# Substitutions in a nanobody against a bacterial DUF1491 family protein

This site on a bacterial DUF1491 family protein poses a mixed chemical problem. A helical face crowded with arginine and lysine lies beside strands and loops offering hydrophobic and acidic side chains. A binder has to accommodate both kinds of surface.

Target sequence: MTDDRIPTEIWVTAVMRQCMTKGIPVTVAHKGAIAAGTVMVKIFVQGQGCKLLNQSRDENGNLGWMDIFDGSLVEERKADDYIRRTTSRDPDIWVVEVEDKSGANPFEGKVF

Starting nanobody: DVQLVESGGGLVQPGGSLRLSCAYSGSTSGIEELDWYRQAPGKERELVAGIERNDKTGADSTNYADSVKGRFTISRDSAKNTVYLQMNSLKPEDTAVYYCNAEVLIRRRAYDYWGQGTQVTVSS

A model of the two together, with the target as the first chain:
């Protein structure tokens, strides 16, 4: 959740609109809690694999993103399996998928 | 860390059967999935079968590559920390080094651990 306290659905929708304007394919793979769900981003880096980022706070409480595979790009099956397990355990999270050669996170913030 | 040791490979005629074993040890509490992969000469490593605990039912959930469905069965014995691959109706195209893999969560990050591999040869 961002410090701005806007509903997560509003935030996700805004980011999806930005992606569409830039021609970046984007979809919501899993809808979470409208107001306060956290966000996980799957980034399909064409020809290389998948990066998976989970919204998190650092030791100082600052919002950012944890790289689930610790800097590795993984085959899509492994990313999708992690997503499936995580959404089963916590259905309140949102999962947004993008396809982007740069591997850039369409949500802003530091990656831990 | 998780250590994995495969065994049970060997030479078999087409149509034969083999059972592979993978003993896993170490910090095993974070294991999310146990998989068998194989790599034939000159080819990329490919998934053969996987097994995981279904979070909702507590039962094991399995998956298979299309090329082995109906012929191979993955199973595990949690008391022995061992995962098995029963391979029936073996074909020459099943010839490969078979690897055991564990996907492990550590502080919510996912890591892969691999065994050394065991050779399966199906000679016509």
């Amino acid at each position: 959740m961002t410090d701005d306290r806007i509903p997560t659905e509003i935030w996700v929708t805004a980011v999806m609109r930005q992606c569409m304007t830039k021609g970046i394919p984007v979809t919501v793979a899993h809808k979470g809690a409208i107001a306060a769900g956290t966000v996980m981003v799957k980034i399909f880096v064409q020809g290389q694999g998948c990066k998976l980022l989970n919204q998190s706070r650092d030791e100082n409480g600052n919002l950012g993103w944890m790289d689930i595979f610790d800097g590795s790009l993984v085959e899509e099956r492994k990313a999708d399996d992690y997503i499936r397990r995580t959404t089963s355990r916590d259905p309140d999270i949102w999962v947004v998928e993008v396809e982007d050669k740069s591997g850039a996170n369409p949500f802003e913030g530091k990656v831990f | 860390d998780v250590q994995l040791v495969e065994s049970g490979g060997g030479l078999v005629q087409p149509g034969g059967s083999l059972r592979l074993s993978c003993a896993y040890s170490g910090s095993t509490s974070g294991i999310e999935e146990l998989d068998w992969y194989r790599q034939a000469p000159g080819k990329e490593r490919e998934l053969v079968a996987g097994i995981e605990r279904n979070d909702k039912t507590g039962a094991d959930s399995t998956n298979y590559a299309d090329s082995v469905k109906g012929r191979f069965t993955i199973s595990r014995d949690s008391a022995k920390n061992t995962v098995y691959l029963q391979m029936n109706s073996l074909k020459p195209e099943d010839t490969a080094v078979y690897y055991c893999n564990a996907e492990v969560l550590i502080r919510r990050r996912a890591y892969d651990y691999w065994g050394q591999g065991t050779q399966v040869t199906v000679s016509s």

Numbering runs sequentially along each chain and follows no antibody scheme. All structures and binding outcomes here come from computation, and none is measured.

Initially, the nanobody's acidic E32, E33, D35, E52, D55, E103 and D112 pair with the target's basic patch of R77, K78, R84, R85 and R89. CDR3 also reaches target M66, I68, F69, D70 and Y82. Each variant modifies the current lead and is compared with it. Substitutions always refer to the nanobody.

## D112T

D112T in CDR3 leaves predicted binding essentially unchanged. Aspartate forms a salt bridge with target K78, which threonine only grazes. Nanobody E103 also loses its bridge to K78, while nanobody R109 gains a hydrogen bond to the target's F112 backbone. The charge seems dispensable, but the starting design remains the lead.

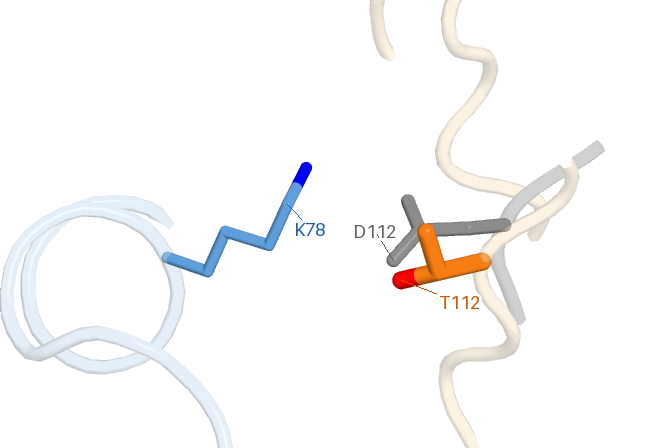
D112T beside target K78, with the old side chain gray, the new one orange and target residues blue. These views use one predicted model apiece and draw its polar contacts as dashes; the text goes by what most predictions agree on, which may be fewer bonds.

## Y111N

Y111N in CDR3 ranks far worse. Tyrosine lies against target D70 and hydrogen-bonds to it, whereas the asparagine variant cannot be placed reliably. A small polar group apparently cannot replace the ring.

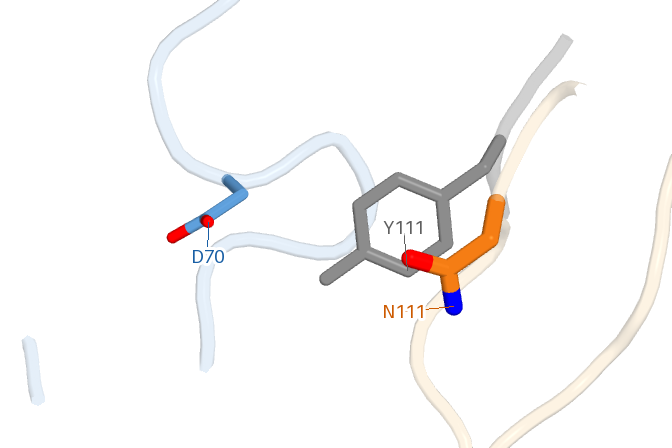
Y111N with target D70.

## Y111F

With Y111F, predicted affinity is about the same. Phenylalanine gives up the hydrogen bond to target D70 but still rests against it, suggesting that the ring matters more than the hydroxyl. The lead keeps tyrosine.

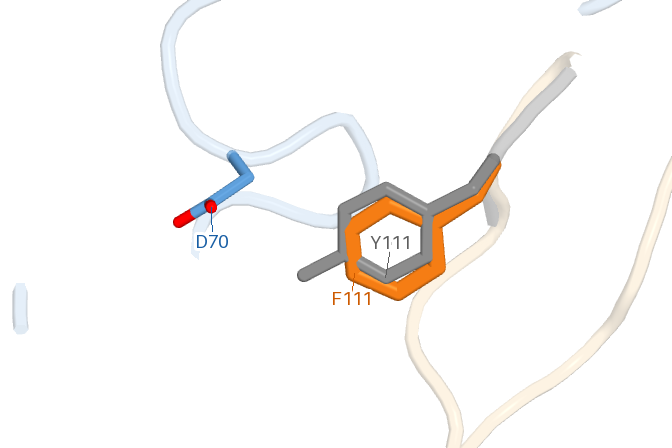
Y111F with target D70.

## R107Y

R107Y in CDR3 sharply reduces predicted binding. Arginine only brushes target M66, yet tyrosine leaves the model without a dependable complex. So marginal a contact does not explain the loss.

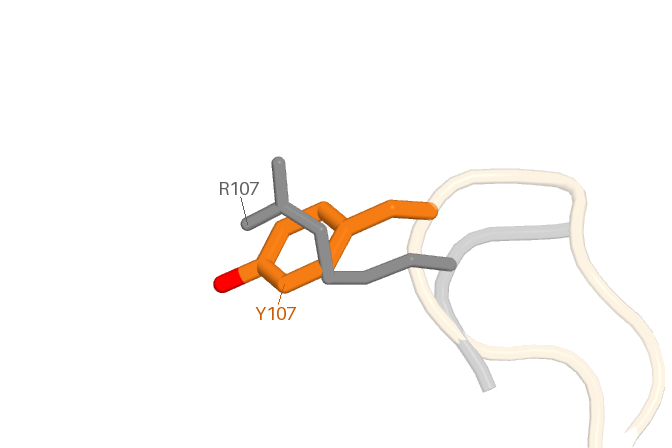
R107Y, with no target residue close enough to draw.

## L105P

The CDR3 variant L105P is much less likely to bind, by the model. Leucine sits against target Y82, and with proline the docking becomes uncertain. Proline restricts the backbone and lacks an amide hydrogen, so it may distort the loop.

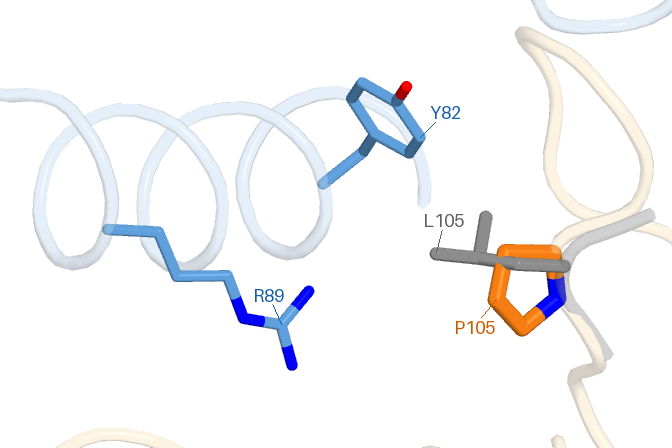
L105P laid onto the earlier design's pose, with target Y82 and R89.

## K56V and R109K

Together, K56V in CDR2 and R109K in CDR3 rank far worse. In the lead, K56 hardly reaches target S88, while R109 lies across target M66, I68 and D70 and forms a salt bridge with D70. No reliable pose emerges for the variant. Lysine keeps the charge but lacks arginine's broad guanidinium group, a plausible cause that cannot be separated from K56V.

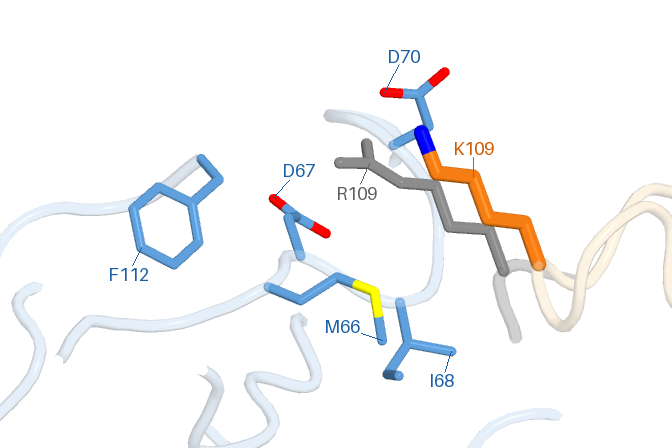
R109K laid onto the earlier design's pose, with target M66, D67, I68, D70 and F112.

## E32D

Predicted affinity is lower with E32D in CDR1. Glutamate rests against target R85 and pairs with R89, while the aspartate variant has no well-defined placement. The charge is retained, so the shorter reach may be responsible.

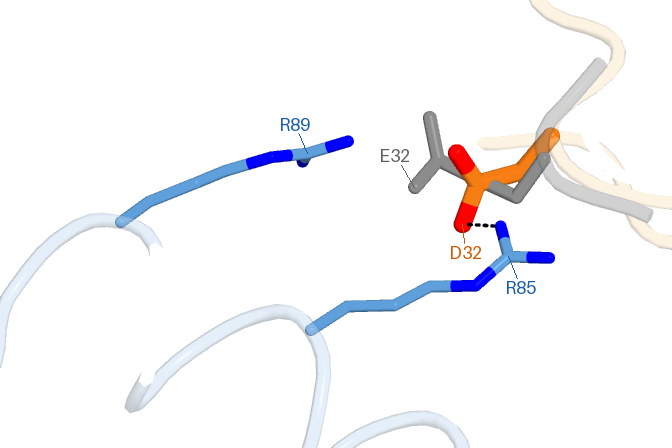
E32D with target R85 and R89.

## L105V

L105V ranks about level with the lead and is not adopted. Valine preserves the contact with target Y82, although nanobody Y111 loses its packing against target D70. A smaller hydrophobic residue seems adequate here, provided it leaves the backbone freer than proline does.

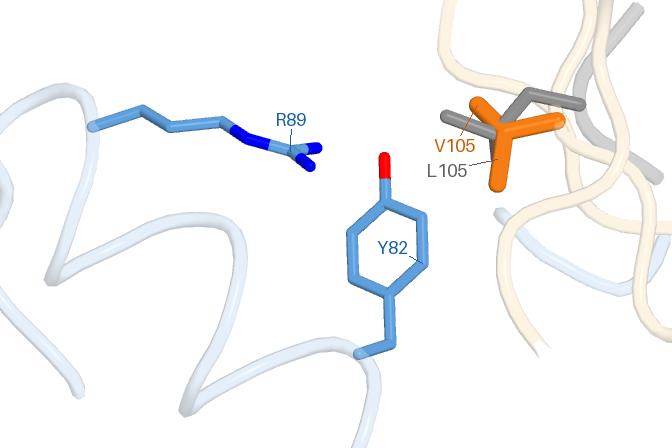
L105V with target Y82 and R89.

## R107P and A110N

Combining R107P and A110N in CDR3 greatly reduces predicted binding. R107 has little contact to lose, but A110 makes a backbone-to-backbone hydrogen bond with target I68 and nestles against F69 and Y82. The variant cannot be docked with confidence. Either a stiffened loop or a polar amide among hydrophobic neighbors could be the cause.

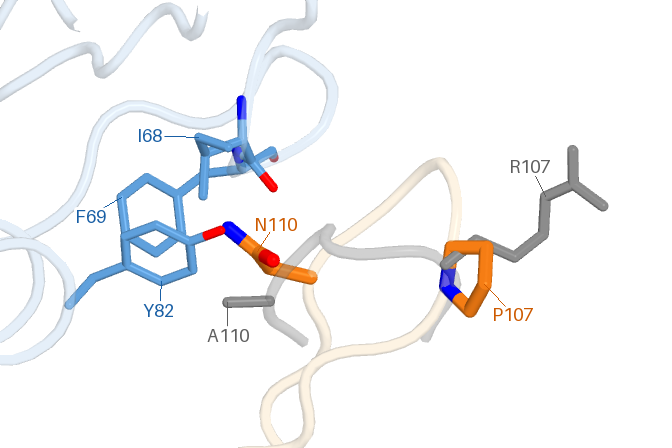
A110N and R107P laid onto the earlier design's pose, with target I68, F69 and Y82.

## R107G

R107G improves predicted binding and becomes the current lead. The faint contact with target M66 disappears, and glycine makes no lasting replacement. Nanobody R109 gains a hydrogen bond to the target's F112 backbone, and nanobody E103 loses its bridge to target K78.

The same shifts accompany D112T without benefit, so they are not a sufficient explanation. Glycine may permit a loop shape that is harder to reach with arginine, tyrosine or proline.

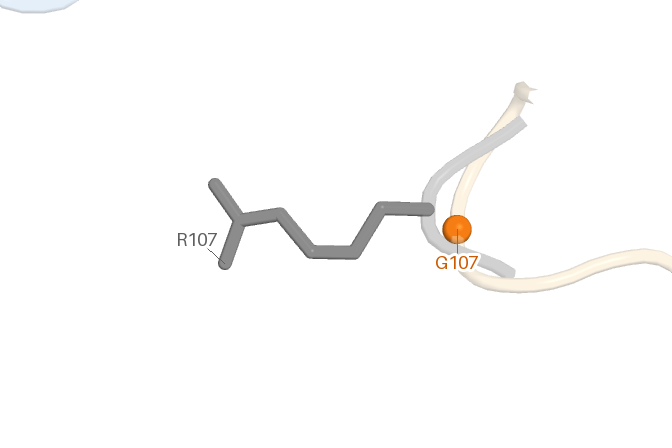
R107G, with no target residue near enough to show.

## Y111H

Y111H ranks far below the new lead. Histidine keeps no stable contact with the target, giving up both the packing and the hydrogen bond at D70. Nanobody R109 also loses touch with target I68 and the F112 backbone, although nanobody E103 regains its bridge to target K78. Alongside the asparagine and phenylalanine results, this points to a need for a larger, less polar ring.

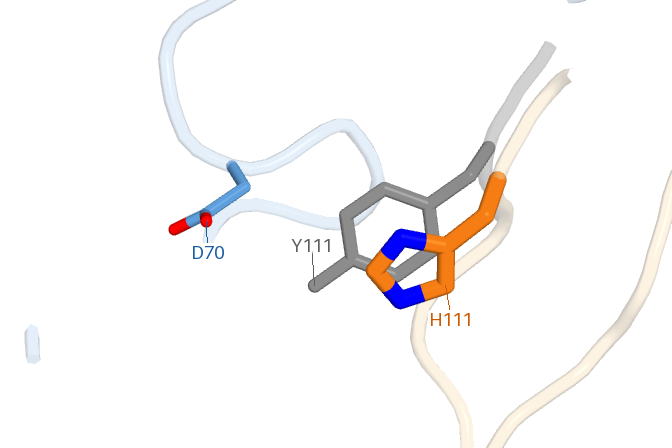
Y111H with target D70.

## D35G and R109T

Predicted affinity is much lower with D35G in CDR1 plus R109T. In the lead, D35 pairs with target R77, while R109 bridges to target D70 and hydrogen-bonds to the backbone at D67 and F112. The variant removes both charges and has no trustworthy pose. Either loss could account for that.

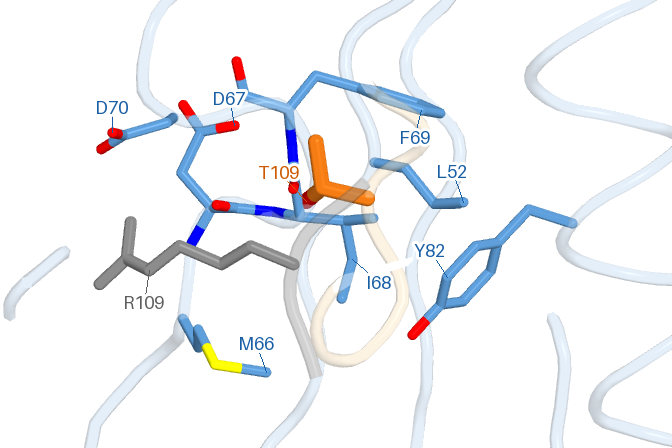
R109T laid onto the earlier design's pose, with target residues including M66, D67, I68 and D70.

## R109P and D112M

The model rates the R109P and D112M pair much less likely to bind. The substitutions remove the side chains that form salt bridges with target D70 and K78, and no clear binding mode remains. Since threonine is tolerated at 112, proline is the likelier culprit, though methionine is not tested alone.

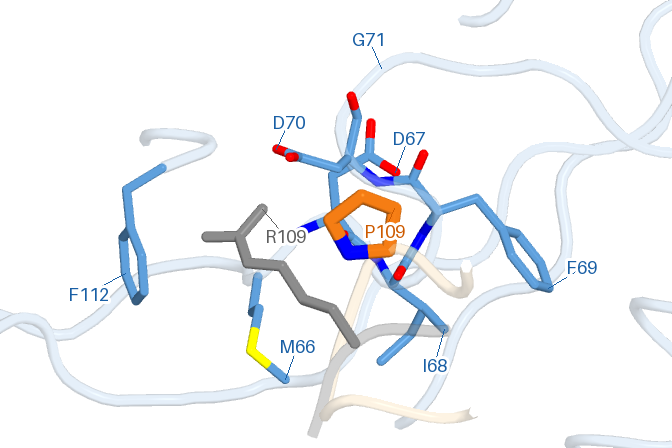
R109P laid onto the earlier design's pose, with target residues including M66, D67, I68, D70 and F112.

## R108W

R108W in CDR3 makes no appreciable difference to predicted binding. Like arginine, tryptophan leans on target M66 and keeps a backbone hydrogen bond to Y82. Neither interaction requires a charge, which may explain the tolerance. The lead retains arginine.

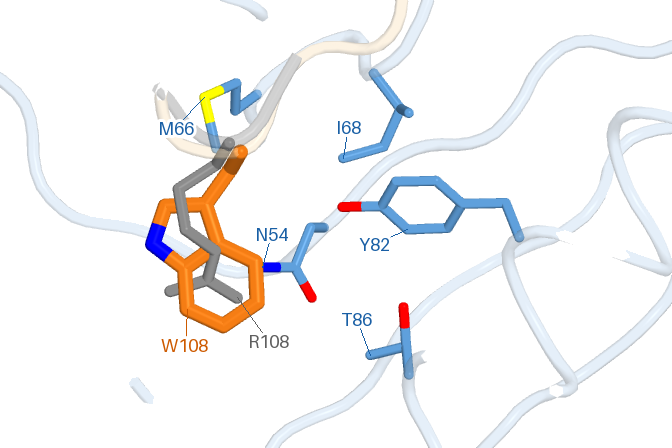
R108W with target N54, M66, I68, Y82 and T86.

## R109G and A110I

R109G with A110I ranks far worse, and the complex is no longer reliably modelled. Glycine removes the side chain spanning target M66, I68 and D70, while isoleucine adds bulk where alanine meets target F69 and Y82. Their effects cannot be separated.

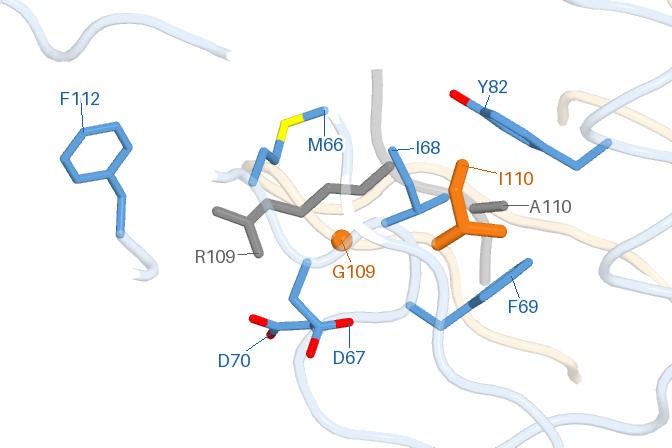
R109G and A110I with target M66, D67, I68, F69, D70, Y82 and F112.

## A110W

A110W alone lowers predicted affinity steeply. Alanine fits against target F69 and Y82 while its backbone bonds to I68, but the tryptophan variant finds no convincing placement. The indole is probably too large for a spot where the two backbones come so close.

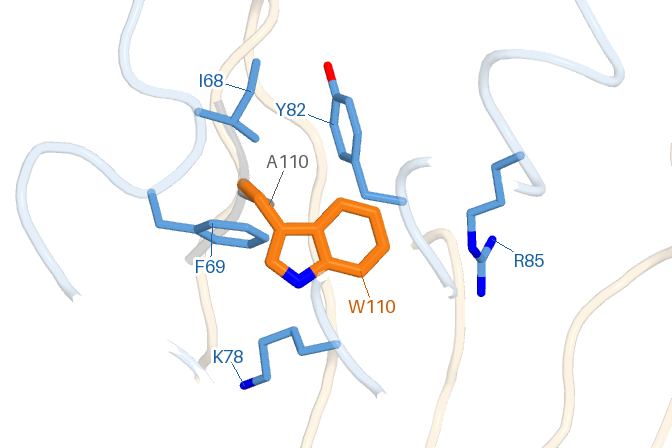
A110W with target I68, F69, K78, Y82 and R85.

## E32L

E32L ranks better and takes over as the current lead, retaining R107G. Glutamate's salt bridges to target R85 and R89 are lost, as is the bridge from nanobody D55 to R89. Leucine does keep the packing against R85.

Arginine has a hydrocarbon stem as well as a charged tip. Since aspartate ranks worse and leucine better, nonpolar contact with R85 appears to count for more here than negative charge.

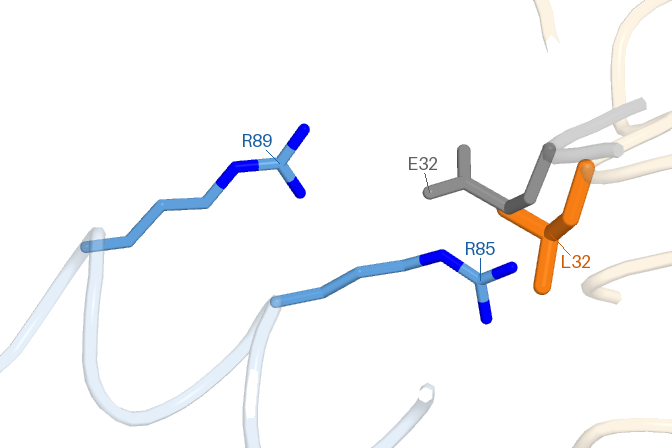
E32L with target R85 and R89.

## D55E and A110V

Predicted binding improves with D55E in CDR2 plus A110V, and both are carried forward. D55 has no persistent target contact in the lead, whereas the longer glutamate forms a salt bridge with target R89. Valine keeps the backbone hydrogen bond to target I68 and the contacts with F69 and Y82, and adds packing against I68.

Elsewhere, nanobody E103 settles against target K78, nanobody R108 loses its backbone bond to target Y82, and nanobody R109 leaves target I68. Longer reach and a snugger fit are both plausible benefits, but neither substitution is tested alone.

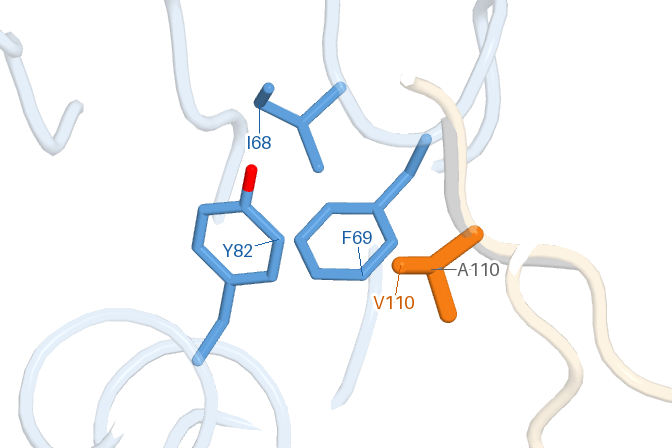
A110V with target I68, F69 and Y82.

## The resulting design

The best design overall carries E32L, D55E, R107G and A110V. It ranks far better than the start, and its interface is predicted with confidence.

Final nanobody: DVQLVESGGGLVQPGGSLRLSCAYSGSTSGILELDWYRQAPGKERELVAGIERNEKTGADSTNYADSVKGRFTISRDSAKNTVYLQMNSLKPEDTAVYYCNAEVLIGRRVYDYWGQGTQVTVSS

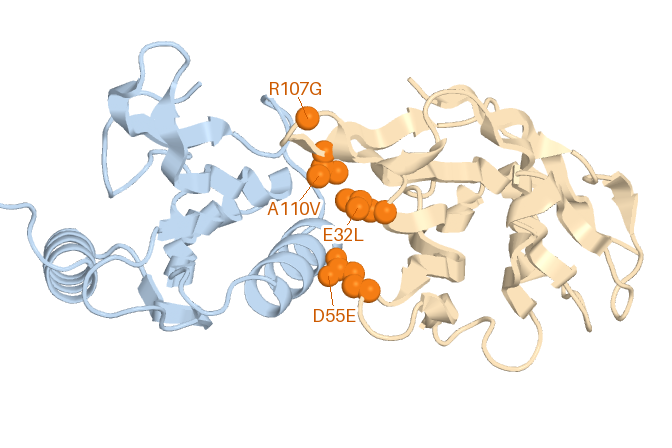
The final complex, with the target pale blue, the nanobody pale orange and side chains that differ from the start as orange spheres.

## What this target wants from a binder

The predictions favor acidic residues facing the target's basic helix. Nanobody E33 and D35 meet R77, E52 meets R84 and R85, E55 meets R89, E103 meets R85, and D112 meets K78. Framework Y37 and L47 also contact target R77. Most of these are not tested individually, and charge is not needed everywhere: position 112 tolerates threonine, and 32 prefers leucine.

In CDR3, the model favors leucine or valine at 105, glycine at 107, and tyrosine or phenylalanine at 111 against target D70. Position 108 accepts arginine or tryptophan. At 110, alanine or valine fits among target I68, F69 and Y82 while preserving the backbone hydrogen bond. Arginine is the safest choice at 109, since every variant replacing it ranks far worse, though each carries a second substitution.

The predictions argue against aspartate at 32, proline at 105, tyrosine at 107, tryptophan at 110, and asparagine or histidine at 111.